The target is the thiamine biosynthesis protein ThiS.

Target sequence: MLQNRVVSGQRGNMPKTIMIRLNGEEYSTGAATLAGLISELGLEQRMIAIERNLEVVPKSQYASTPLITGDRIELVHMIGGG

Starting nanobody, numbered sequentially along the chain: QVQLVETGGGLVQAGGSLRLSCAASGSIDSILAMGWFRQAPGKEREFVATILVDAGKTYYADSVKGRFTISRDNGKNMVYLQMHSLKPEDTAIYYCAANYNVPRRNPEAFKYWGQGTQVTVSS

Predicted starting complex, target first:
């Protein structure tokens, strides 16, 4: 795991993307948090469960859970009978 | 269970255009991703394009970016692949695929497949 730090004083105009593994595939995302990733994927209204680096992340923590390069995200769509 | 039926394949000259259609039926409300894959003779099935059903976000193989467009008909069970500027190397059987999770490029991650439609691009 090596991150390319943005040096203090750089403008924040670049589209920042990072590379994560999403369900076993490399995925480039502009999201900074799990909540942002869910919004990018359009899954706000779906029943899903997320593990980040083998730890379950409850929905209440999506907005406060940062994504970093190399994160392993497992997303499970919970198909429920109504 | 989800059934997928592709139509729109055929013979076309290089530089030409085709539009493929995929009709989905069955238990489609649980589908999160639909896409197109293709298989040329002697090659493995390869990713062409995927659309995330809810977000409408699209992904393309580098070899088709700018030439192919995947789209979905809201309120209907149709996914389309509009192909422009076709090249002989686009010749393949094109398969519609669908899944209940968010895979994008790996054909092994897609559960449902159509029977395929042949696209042949002559030089």
């Amino acid at each position: 795991m090596l991150q390319n730090r943005v040096v203090s004083g750089q403008r924040g105009n670049m589209p920042k993307t990072i590379m994560i593994r999403l369900n076993g595939e490399e995925y480039s995302t502009g999201a900074a948090t799990l909540a942002g990733l869910i919004s990018e994927l359009g899954l706000e209204q779906r029943m899903i469960a997320i593990e980040r680096n083998l730890e379950v992340v409850p929905k209440s923590q999506y907005a406060s859970t940062p994504l970093i390069t190399g994160d392993r995200i497992e997303l499970v769509h919970m198909i429920g009978g109504g | 269970q989800v059934q997928l039926v592709e139509t729109g394949g055929g013979l076309v000259q290089a530089g030409g255009s085709l539009r493929l259609s995929c009709a989905a039926s069955g238990s489609i409300d649980s589908i999160l991703a639909m896409g197109w894959f293709r298989q040329a003779p002697g090659k493995e099935r390869e990713f062409v394009a995927t659309i995330l059903v809810d977000a409408g976000k699209t992904y393309y193989a580098d070899s088709v970016k700018g030439r192919f467009t995947i789209s979905r008909d809201n309120g209907k069970n149709m996914v389309y692949l509009q192909m422009h500027s076709l090249k002989p190397e686009d010749t393949a059987i094109y398969y519609c695929a669908a899944n209940y999770n968010v895979p994008r490029r790996n054909p092994e991650a897609f559960k449902y497949w159509g029977q395929g439609t042949q696209v042949t691009v002559s030089s």

All structures and binding outcomes here are computed predictions, and none has been measured in an experiment.

What happens to affinity when the binder has arginine in place of Lys57, in CDR2?

Prediction: Affinity holds steady, and the starting design remains the current lead. The lysine only grazes the target's Tyr27 and Glu40, whereas arginine lies against Glu40 and forms a salt bridge with it. The charges are complementary, but the pairing may only repay the cost of pulling them from water.

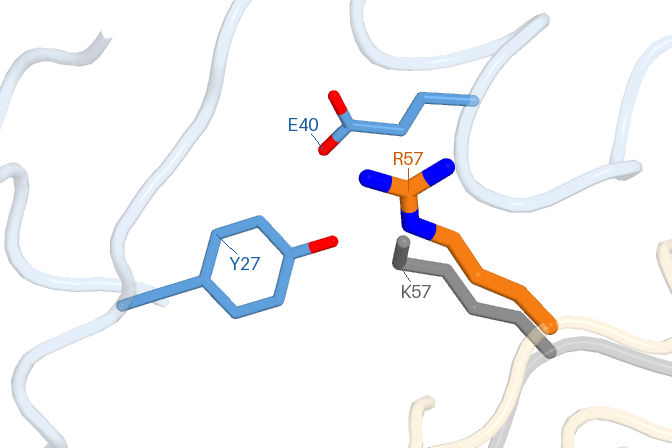
Arginine in place of Lys57 near the target's Tyr27 and Glu40, with the old side chain gray, the new one orange and target residues blue. In every panel, a dashed line is a polar contact in that particular model; the text follows the consensus of the predictions, so the two can differ.

What does tryptophan in place of the binder's Asn106, in CDR3, do to the interaction?

Prediction: It loosens the interaction greatly, so asparagine stays. Asn106 makes a backbone hydrogen bond to the target's Glu25, while the variant has no reliable bound structure. The bulky indole may prevent the loop from bringing its backbone up to the target.

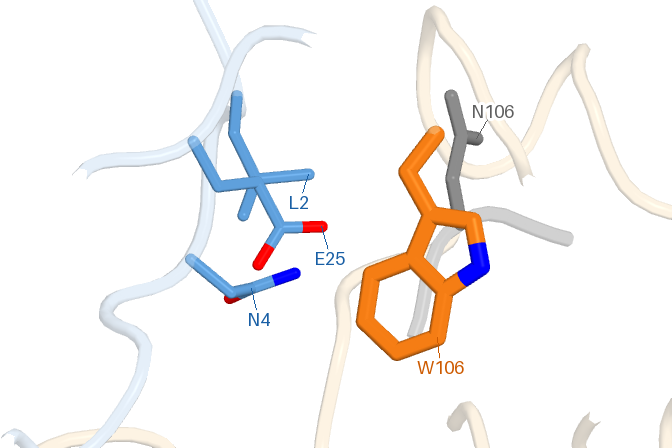
Tryptophan in place of Asn106, with the target's Leu2, Asn4 and Glu25.

What is the call on phenylalanine in place of the binder's Tyr59, in CDR2: keep, cut or indifferent?

Prediction: Keep; binding improves, and this variant becomes the current lead. Tyrosine both hydrogen-bonds to the target's Tyr27 and rests against it. Phenylalanine gives up the bond but keeps the ring contact, and the binder's Lys57 now settles against Tyr27 too. Nonpolar packing appears to matter more here than the hydroxyl.

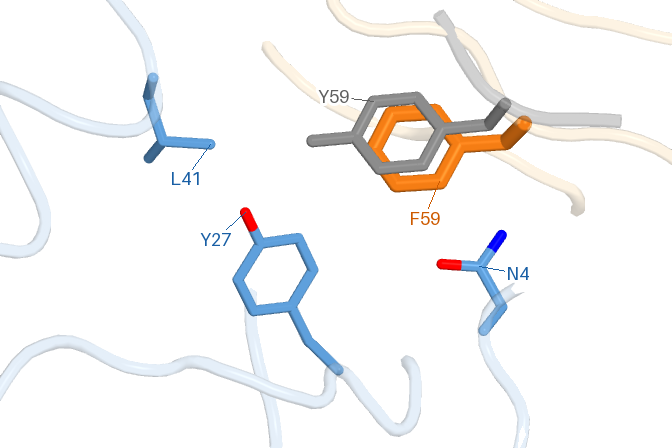
Phenylalanine in place of Tyr59, with the target's Asn4, Tyr27 and Leu41.

Does aspartate in place of the binder's Tyr100, in CDR3, raise, lower or preserve binding?

Prediction: It raises binding, and the mutation is carried forward. Either residue makes a backbone hydrogen bond to the target's His77 and sits against Ile79, so the large ring seems dispensable. The binder's Ile31 also gains a backbone hydrogen bond to the target's Arg46, suggesting a small adjustment of the neighboring loop.

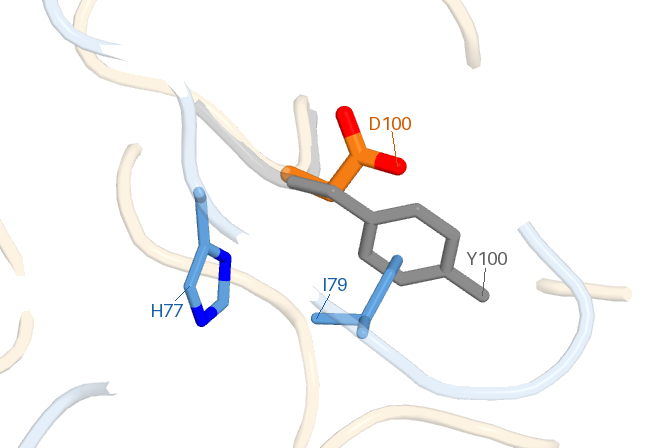
Aspartate in place of Tyr100, with the target's His77 and Ile79.

Is the variant with phenylalanine in place of the binder's Leu52, in CDR2, an improvement on the current lead?

Prediction: No, it is a step backward, and leucine stays. Both side chains lean on the target's Leu41, but the backbone hydrogen bond from the binder's Ile31 to the target's Arg46 disappears. The larger, stiffer ring may nudge the binder out of position.

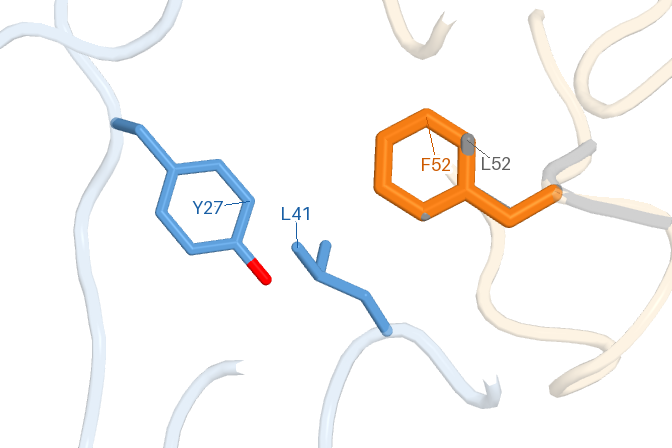
Phenylalanine in place of Leu52, with the target's Tyr27 and Leu41.

What happens to affinity when the binder takes serine in place of Ala55 in CDR2, plus glutamine in place of Asn101 and leucine in place of Arg104 in CDR3?

Prediction: Affinity rises, and all three mutations enter the current lead. Serine keeps alanine's contact with the target's Leu41. Asn101 hydrogen-bonds to the target's Asn23 and the backbone of Leu75, whereas the longer glutamine bonds to the backbone of His77 and lies against that residue. Leucine gives up arginine's salt bridge to the target's Glu25 and its hydrogen bond to the Glu26 backbone, but retains the backbone bond to Glu25 and packs against Glu25 and Tyr27.

Nearby, the binder's Val102 gains a backbone hydrogen bond to the target's Asn23, and the binder's Arg105 bonds to the backbone of the target's Glu26. CDR3 may fit better overall, though no single mutation can be credited.

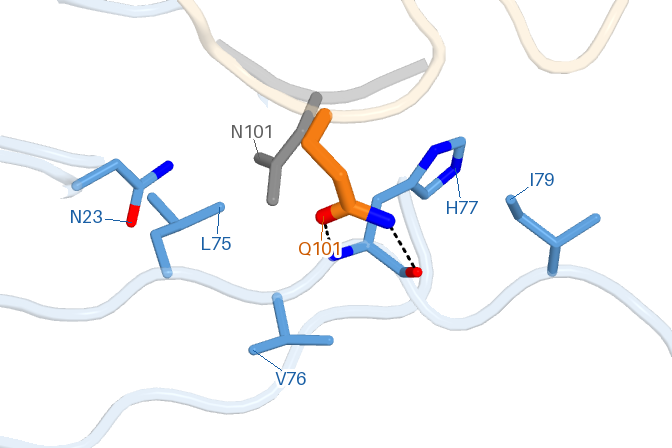
Glutamine in place of Asn101, with the target's Asn23, Leu75, Val76, His77 and Ile79.

What do isoleucine in place of Leu32 in CDR1, phenylalanine in place of Ser55 and isoleucine in place of Leu104 together do to the binder's interaction?

Prediction: They loosen it sharply, and none is kept. Leu32 nestles among the target's Leu43, Arg46 and His77, while isoleucine only brushes Leu41 and Leu43. Phenylalanine meets the target's Glu40 instead of Leu41. Ile104 keeps the backbone bond to the target's Glu25 and the contact with Tyr27, but no longer packs against Glu25. The binder's Ser30 and Lys57 also leave the target's Ile79 and Tyr27, respectively. Altered side-chain shapes probably spoil the fit, but the blame cannot be apportioned.

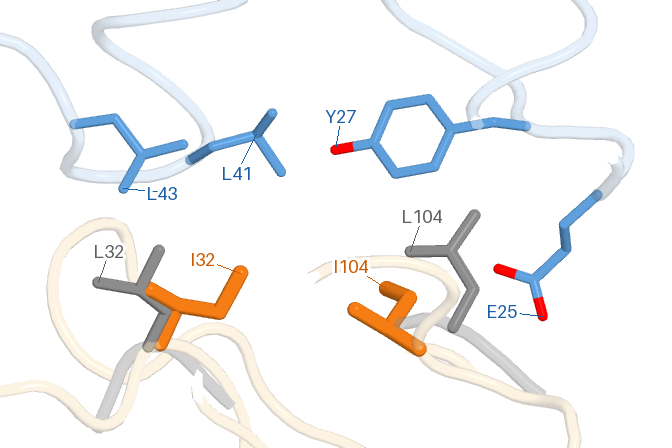
Isoleucine in place of Leu32 and Leu104, with the old binder laid onto the new pose beside the target's Glu25, Tyr27, Leu41 and Leu43.

Should tyrosine in place of the binder's Ile31, in CDR1, be kept, cut or treated with indifference?

Prediction: Cut; binding worsens greatly. The backbone hydrogen bond to the target's Arg46 survives, so the local contact does not explain the result. Elsewhere, the binder's Ser55 leaves the target's Leu41, and its Val102 and Arg105 lose their hydrogen bonds to the target's Asn23 and Glu26. Isoleucine may help support the binder's loops.

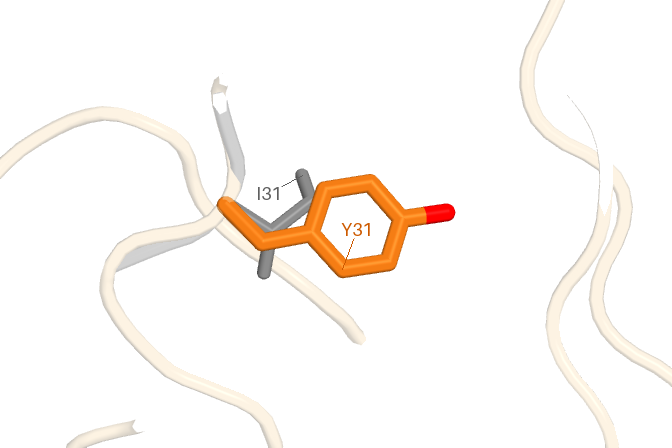
Tyrosine in place of Ile31, with no target residue close enough to be drawn.

Does aspartate in place of the binder's Leu52 raise, lower or preserve binding?

Prediction: It lowers binding drastically and is dropped. Leu52 is by now only in light contact with the target's Leu41, yet the aspartate variant cannot be placed on the target with confidence. A charge is probably costly in this nonpolar spot. Taken with the phenylalanine result, this suggests that both size and hydrophobicity matter.

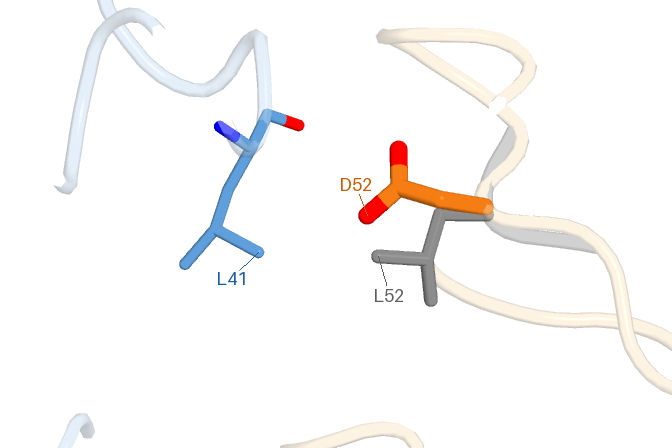
Aspartate in place of Leu52, laid onto the earlier design's pose beside the target's Leu41.

Does tyrosine in place of the binder's Leu32 improve on the current lead?

Prediction: No, it is a large step backward, so leucine remains. Tyrosine still contacts the target's Leu43 and Arg46 and adds a hydrogen bond to the Leu41 backbone, but loses leucine's contact with His77. The binder's Asp29 loses its backbone bond to the target's Arg46, while its Asp54 and Ser55 come away from the target's Gly42 and Leu41. The ring seems too large for the space.

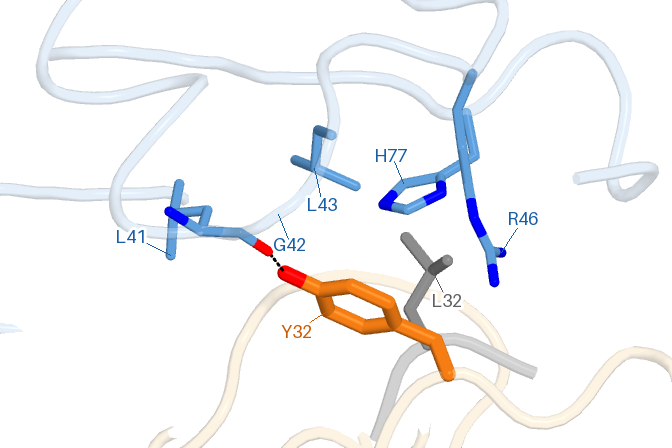
Tyrosine in place of Leu32, with the target's Leu41, Gly42, Leu43, Arg46 and His77.

What happens to affinity with proline in place of the binder's Leu104?

Prediction: Affinity falls, and the current lead is unchanged. Leucine's backbone hydrogen bond to the target's Glu25 and its packing against Glu25 and Tyr27 dwindle to a faint touch on Glu25. Proline has no backbone NH and restricts the chain, which probably suits it poorly to pairing with this target strand.

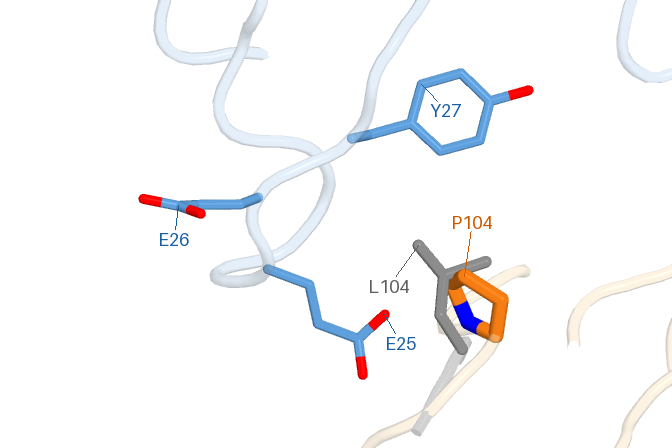
Proline in place of Leu104, with the target's Glu25, Glu26 and Tyr27.

How does the interaction respond to glutamate in place of the binder's Val53 and tyrosine in place of Ser55 in CDR2, with asparagine in place of Val102 in CDR3?

Prediction: It loosens severely, and the set is discarded. In the current lead, these positions respectively skim the target's Arg46, rest on Leu41 and make a backbone hydrogen bond to Asn23. The variant yields no dependable complex. Crowding at position 55 or the loss of nonpolar valines could contribute, but their effects are not separated.

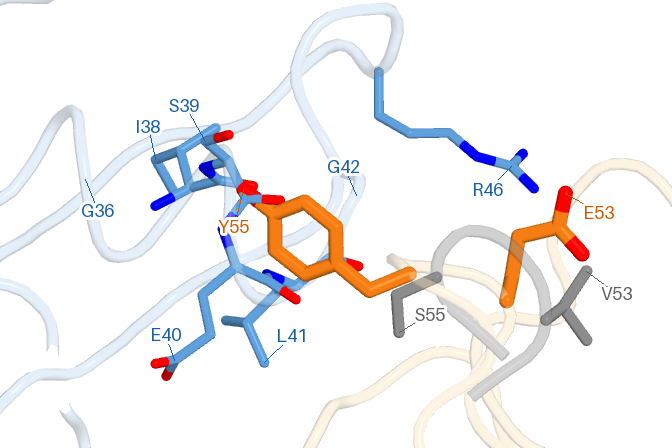
Glutamate in place of Val53 and tyrosine in place of Ser55, laid onto the earlier design's pose near the target's Glu40, Leu41, Gly42 and Arg46.

What is the call on a binder with tyrosine in place of Leu32, serine in place of Leu52 and glycine in place of Arg105, in CDR3?

Prediction: Cut; binding is far worse, with no trustworthy bound arrangement. The mutations remove the leucine that fits among the target's Leu43, Arg46 and His77, and the one beside Leu41. They also remove an arginine that forms a salt bridge and backbone bond with the target's Glu25 and bonds to the Glu26 backbone. Tyr32 is already strongly unfavorable alone, so this says little about the other mutations.

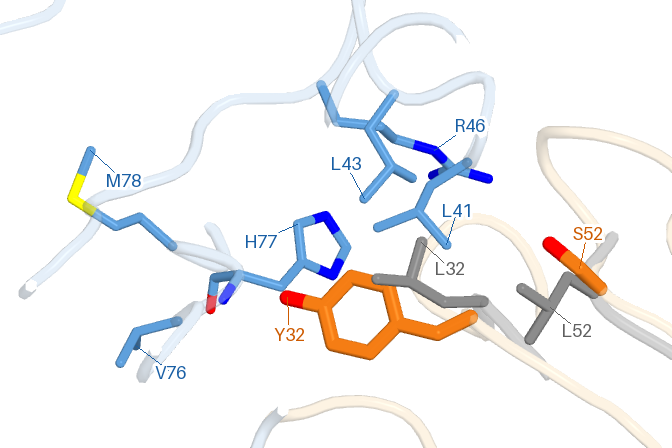
Tyrosine in place of Leu32 and serine in place of Leu52, laid onto the earlier design's pose near the target's Leu41, Leu43, Arg46 and His77.

Does alanine in place of the binder's Asp100 raise, lower or preserve binding?

Prediction: It lowers binding substantially, so aspartate stays. Alanine retains the backbone bond to the target's His77 and the contact with Ile79, which leaves the drop unexplained locally. Farther away, the binder's Ser55, Lys57 and Val102 lose their respective contacts with the target's Leu41, Tyr27 and Asn23. Since aspartate outdoes both tyrosine and alanine, its short, charged side chain may help set the loop's shape.

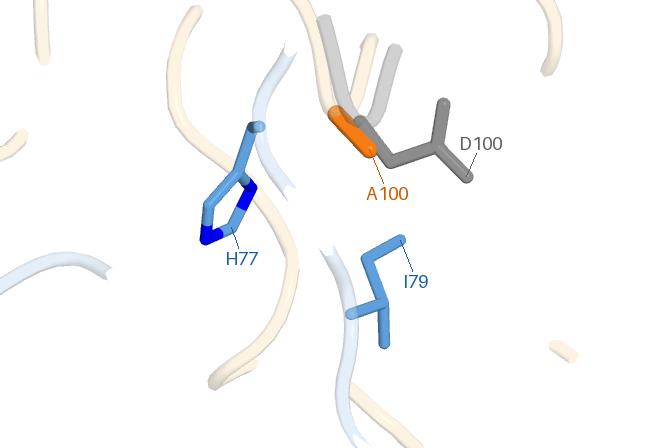
Alanine in place of Asp100, with the target's His77 and Ile79.

Is the variant with lysine in place of the binder's Leu32 better than the current lead?

Prediction: No, it is much worse and is set aside. Leucine's snug fit against the target's Leu43, Arg46 and His77 gives way to a complex too uncertain to interpret. Lysine would bring a positive charge close to Arg46, in a site that appears to need a compact nonpolar group.

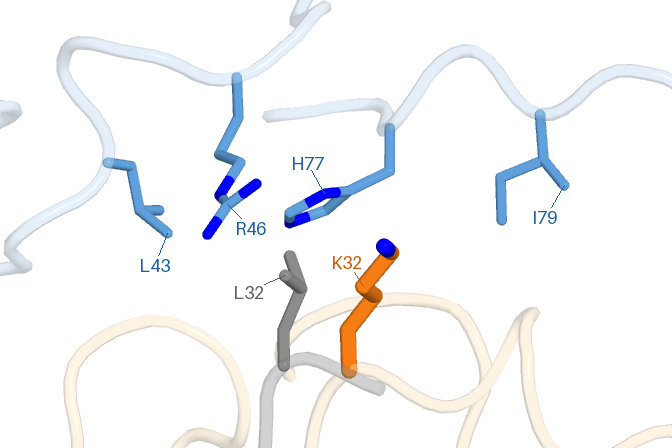
Lysine in place of Leu32, with the target's Leu43, Arg46, His77 and Ile79.

What happens to affinity with threonine in place of the binder's Pro103, in CDR3?

Prediction: Affinity rises, and this variant becomes the current lead. Both residues make only marginal contact with the target's Glu25, and the binder's Ile31 loses its backbone bond to the target's Arg46, so the contacts do not account for the gain. Releasing proline's constraint may let the loop settle more comfortably.

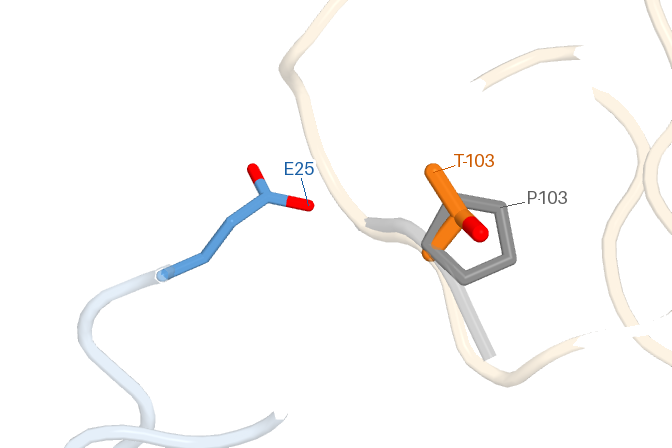
Threonine in place of Pro103, with the target's Glu25.

This last variant is the best overall, with a confidently modelled interface and much better predicted binding than the start. It carries the mutations to Ser55, Phe59, Asp100, Gln101, Thr103 and Leu104.

Final sequence: QVQLVETGGGLVQAGGSLRLSCAASGSIDSILAMGWFRQAPGKEREFVATILVDSGKTFYADSVKGRFTISRDNGKNMVYLQMHSLKPEDTAIYYCAANDQVTLRNPEAFKYWGQGTQVTVSS

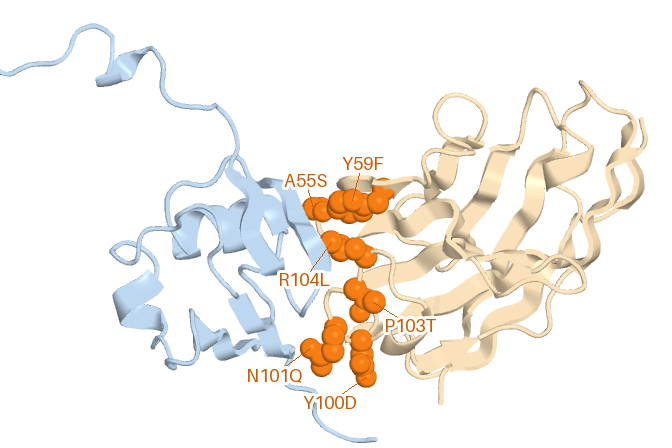
The final complex, with the target pale blue, the binder pale orange and the side chains that differ from the start shown as orange spheres.

Against ThiS, the predictions favor a binder that combines close nonpolar packing with backbone hydrogen bonds. Leucine at binder position 32 fits among the target's Leu43, Arg46 and His77, with the binder's Asp54 pairing with Arg46. Phenylalanine at 59 and leucine at 104 cover the target's Tyr27, while a small residue at 55 meets Leu41. Leucine at 52 and isoleucine at 31 are preferred despite little direct contact in the final model.

The binder's Ser30, Asp100 and Gln101 hydrogen-bond to the target's His77, with aspartate the best residue tried at 100. CDR3 positions 102 and 104 to 106 make backbone bonds to the target's Asn23 and Glu25, and threonine is preferred to proline at 103.

The predictions disfavor aromatic or charged replacements at binder positions 32 and 52, tyrosine at 31, alanine at 100, proline at 104 and tryptophan at 106. Large rings at 55 are suspect, though tried only in combinations. An added salt bridge or hydrogen bond does not by itself improve predicted binding, especially when the surrounding fit suffers.